Researcher: An arginine on the target, a STAS/SEC14 domain-containing protein from a Verrucomicrobiota bacterium, offers both a charge to pair with and a long side chain to lean on. A 74-residue, three-helix minibinder covers it and the surrounding surface.

Target sequence: MEILPDIQFHEDLHLIVWKPRGILDEAAVNKILADLVRREATAAKPFNRFCDLSAVESFHLTFKYVFHLALHRRLSYAGREPVKSAFYVTHPEAAHIVKIHALLTDFSPLDVKMFEERKAAAKWLGVPVESLTMP

Starting binder: NDDDDEFDELLKEFFKDDEDFEEFLSYAKKEAKEFLKALAERSPKDKKERQKISGKREIKFIKKVFKKLKKLAK

Modeller: Every effect rests on how a structure prediction rates the interface, so structures and outcomes are computed, not measured.

Researcher: What does E6H+A28W do to the binder?

Modeller: The modelled interaction gets weaker. Binder Glu6 originally forms a salt bridge with target Lys99, and Ala28 sits against target Phe67. Histidine is mostly neutral and tryptophan may be too bulky, but the new arrangement is too uncertain to tell.

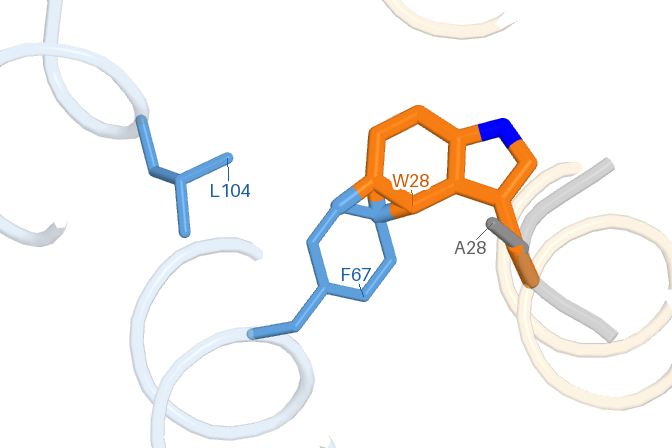
A28W beside target Phe67 and Leu104, with the old side chain gray, the new one orange and target residues blue. The close-ups each come from a single predicted structure, whose polar contacts are dashed; the text goes by what most predictions agree on, which may be fewer bonds.

Researcher: And E19D+A28W+E58K?

Modeller: It is predicted to diminish binding, with no reliable placement. Besides adding tryptophan, it shortens the acid paired with target Lys64 and reverses the charge facing target Arg74. Any of these could contribute.

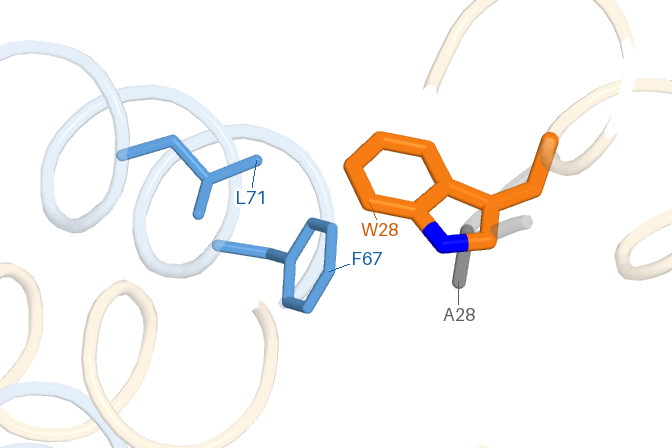
A28W overlaid on the earlier pose, near target Phe67 and Leu71.

Researcher: What about E6Q+F14M, in the first helix?

Modeller: This is expected to be a weaker binder. It removes the charge facing target Lys99 and the ring touching target Thr62, Phe63 and Ile100. Where the replacements settle is unclear.

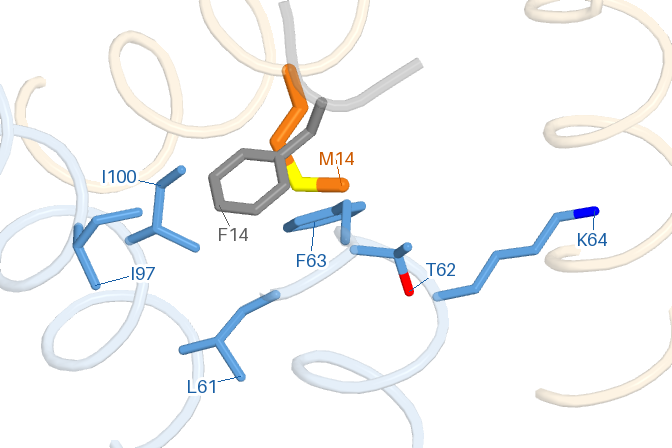
F14M overlaid on the earlier pose, near target Thr62, Phe63 and Ile100.

Researcher: How does L10I+F61D fare?

Modeller: Predicted binding weakens, and the new contacts are unresolved. Binder Leu10 originally meets target His96 and Ile100, while Phe61 covers target Arg74 and Leu104. A short, charged aspartate probably replaces that ring poorly, though isoleucine's branching could also matter.

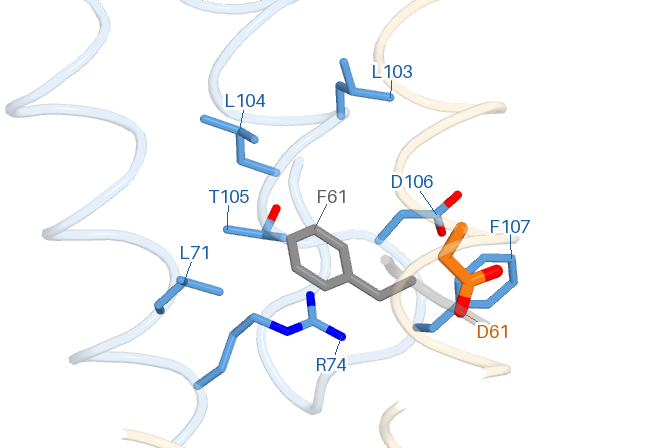
F61D overlaid on the earlier pose, near target Arg74, Leu104 and Asp106.

Researcher: And F7L+R57Q?

Modeller: The modelled interaction weakens, leaving no dependable fit. Binder Phe7 rests on target Ile100 and Leu103, whereas Arg57 only grazes target Arg74 and Phe107. Losing the ring is a plausible cost, but neither change is isolated.

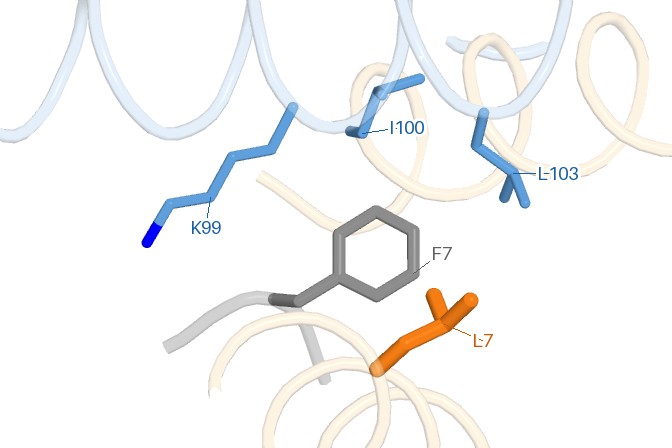
F7L overlaid on the earlier pose, near target Lys99, Ile100 and Leu103.

Researcher: What happens with E6R+L39Y?

Modeller: Binding is expected to weaken. Arginine could repel target Lys99, and tyrosine may fit target Leu75 less neatly than leucine does. Both are inferences from the starting contacts, since this candidate's placement is uncertain.

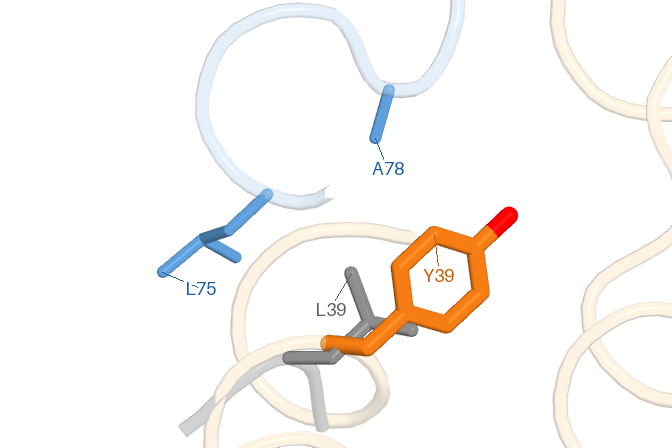
L39Y beside target Leu75 and Ala78.

Researcher: And with A28V+F61R?

Modeller: That pair is predicted to diminish binding. Valine adds bulk where alanine meets target Phe67, and arginine brings like charge toward target Arg74. Without a trustworthy structure, either remains a possible cause.

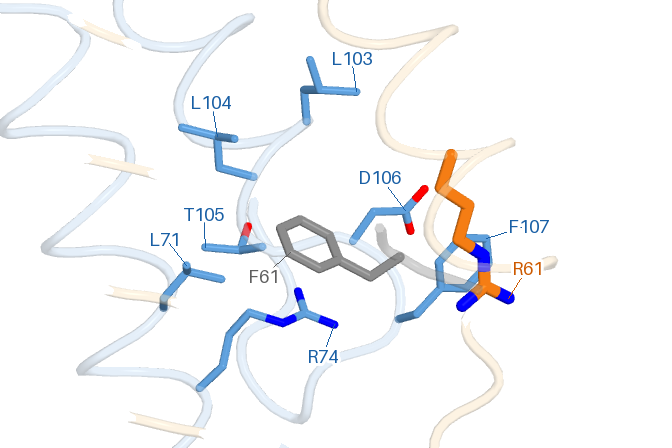
F61R overlaid on the earlier pose, near target Arg74, Leu104 and Asp106.

Researcher: What about F14Y+Y27R+F61R?

Modeller: It is expected to be a weaker binder, so the start remains the best design so far. The ring on target Phe63 gains a hydroxyl, and the rings against target Lys64 and Arg74 become positive side chains. Repulsion is plausible, though the new geometry is unresolved.

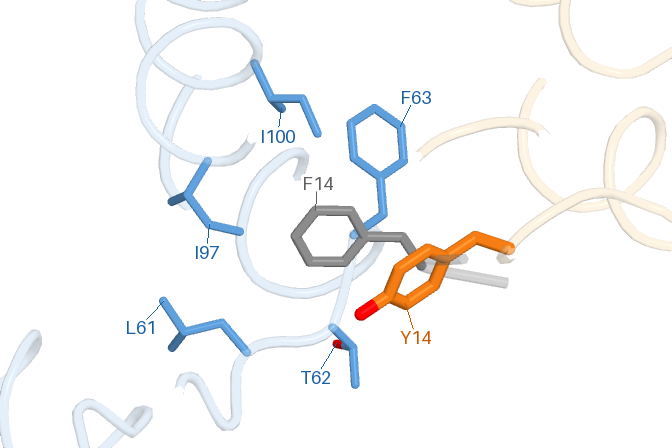
F14Y overlaid on the earlier pose, near target Thr62, Phe63 and Ile100.

Researcher: How does L10F+I62F+V65L fare?

Modeller: The modelled interaction gets stronger, making this the best design so far. Binder Phe10 keeps target His96 and Ile100 and adds Ile97. Phe62 reaches target Leu71, where isoleucine had no lasting contact. Leu65 settles against target Phe67, Leu103 and Leu104, a patch valine only brushed.

Binder Phe61 also gains target Asp106, while Glu6 loses its salt bridge and Phe7 leaves target Leu103. The larger nonpolar side chains seem to fill spare room. All three carry forward and share the credit.

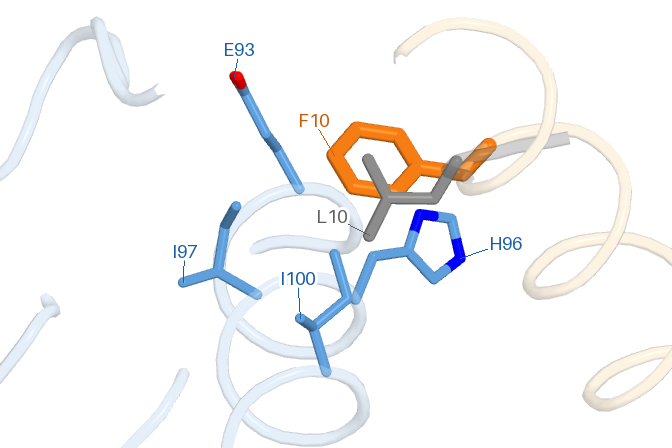
L10F beside target His96, Ile97 and Ile100.

Researcher: From there, what does D8E+D20K+E49K do?

Modeller: Predicted binding falls sharply, and the binder has no clear placement. None of the original residues steadily touches the target, so the contacts don't explain this.

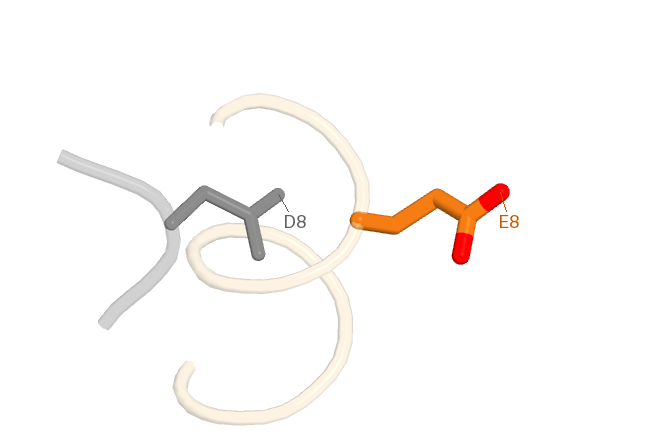
D8E overlaid on the earlier pose, with no target residue close enough to draw.

Researcher: And D3R+L11I+E31I?

Modeller: This is expected to be a much weaker binder, of uncertain fit. Beforehand, binder Asp3 skims target Lys99, Leu11 touches target Phe63 and Ile100, and Glu31 lies on target Phe67 while hydrogen-bonding to target His68. Isoleucine's side chain cannot make that bond, and arginine may repel Lys99.

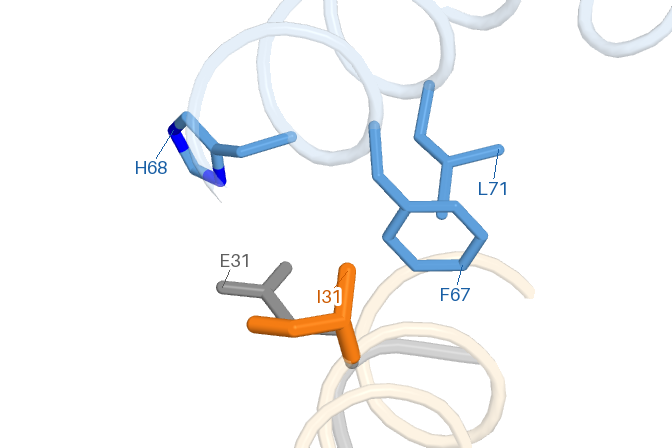
E31I beside target Phe67, His68 and Leu71.

Researcher: What about E58V+K60I, in the third helix?

Modeller: The modelled interaction gets far weaker. Valine cannot keep binder Glu58's salt bridge to target Arg74, and isoleucine may not reach target Phe107 as Lys60 does. The new contacts cannot be read reliably.

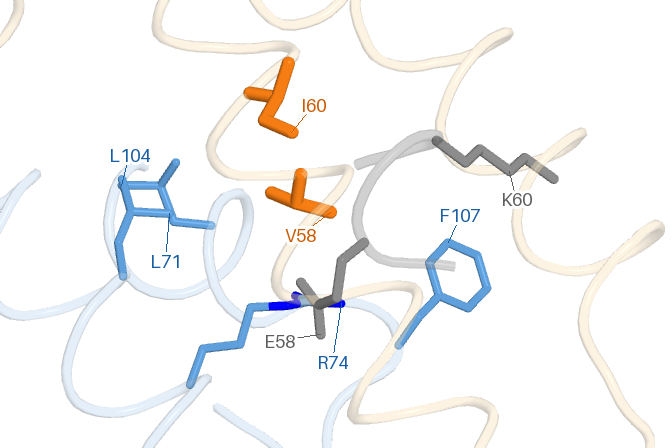
E58V+K60I beside target Arg74 and Phe107.

Researcher: And I53E+K68V?

Modeller: Predicted binding is essentially unchanged, and the pair is not kept. Binder position 53 lets go of target Ala78 and Gly79, and position 68 of target Leu103. Binder Tyr27 gains target Phe67, while Phe61 loses target Asp106. The lost contacts appear dispensable or compensated.

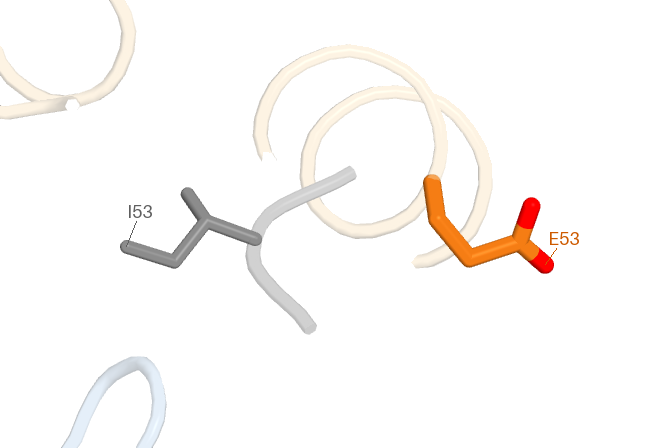
I53E with the old binder overlaid on the new pose and no target residue close enough to draw.

Researcher: What happens with L11I+F14Q?

Modeller: It is predicted to boost binding greatly and becomes the best design so far. Both positions keep target Phe63 and release Ile100, and position 14 also leaves target Thr62. Binder Tyr27 gains target Phe67, while Arg57 loses target Phe107.

These contacts don't readily explain so large a gain. Glutamine may suit a partly exposed spot, but its effect isn't isolated, and L11I also appears in a much weaker predicted binder.

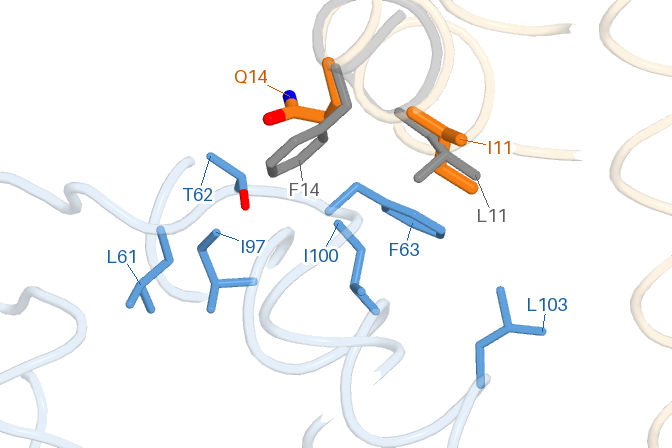
L11I+F14Q beside target Thr62, Phe63 and Ile100.

Researcher: On that design, how does D3R+F7I+E19K fare?

Modeller: The modelled interaction gets much weaker. Binder Ile7 keeps target Lys99 and Ile100 but misses His96, which phenylalanine reached, and Phe10 slips off target Ile97. The two rings may support each other. Neither Arg3 nor Lys19 holds a target contact, though these charge reversals could still contribute.

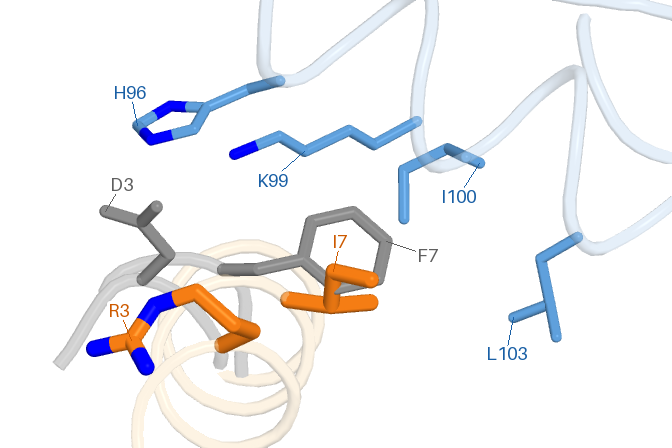
D3R+F7I beside target His96, Lys99 and Ile100.

Researcher: And E34S+F35S, in the second helix?

Modeller: That is predicted to diminish binding. Binder Phe35 spans target Leu71, Arg74 and Leu75, whereas serine scarcely reaches Leu71. Binder Phe24 also loses target Lys64, and Tyr27 loses target Phe67. Position 34 makes no regular contact either way, so the missing ring is the likelier cause.

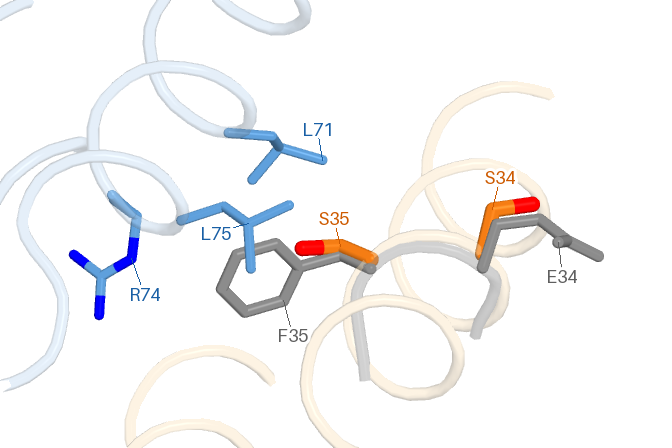
E34S+F35S beside target Leu71, Arg74 and Leu75.

Researcher: Which design is best overall?

Modeller: The one carrying L10F+L11I+F14Q+I62F+L65 from V65L, which has a confidently modelled interface and is expected to be a far stronger binder than the start.

Final binder: NDDDDEFDEFIKEQFKDDEDFEEFLSYAKKEAKEFLKALAERSPKDKKERQKISGKREIKFFKKLFKKLKKLAK

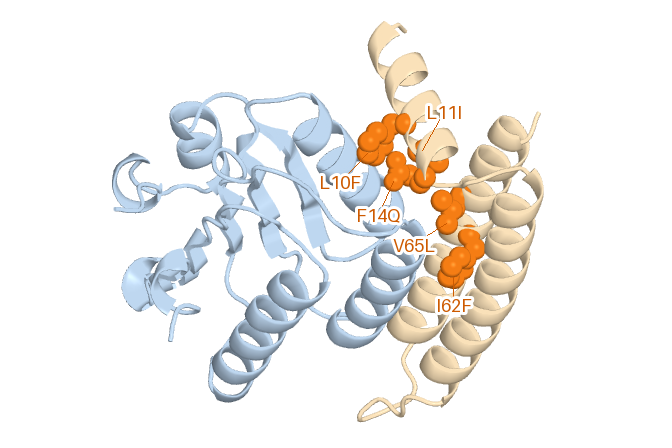
The final complex, with the target pale blue, the binder pale orange and side chains that differ from the start as orange spheres.

Researcher: What does this target want from a binder?

Modeller: The predictions favor broad nonpolar coverage. In the binder's first helix, that means rings at 7 and 10 over target His96 and Ile100, with Ile11 and polar Gln14 against target Phe63. In the second, Phe24, Tyr27 and small Ala28 surround target Phe67, while Phe35 and Leu39 cover target Leu75. In the third, bulky Phe61, Phe62 and Leu65 together cover target Leu71, Leu103 and Leu104. Charge pairs complete the fit: binder Glu58 with target Arg74, and binder Lys64 with target Asp106.

Because the changes come in groups, advice on single positions is inferred. The predictions argue against removing the binder's rings at 7, 35 or 61, enlarging Ala28, making Glu31 or Glu58 nonpolar, or placing positive charge opposite target Arg74 and Lys99.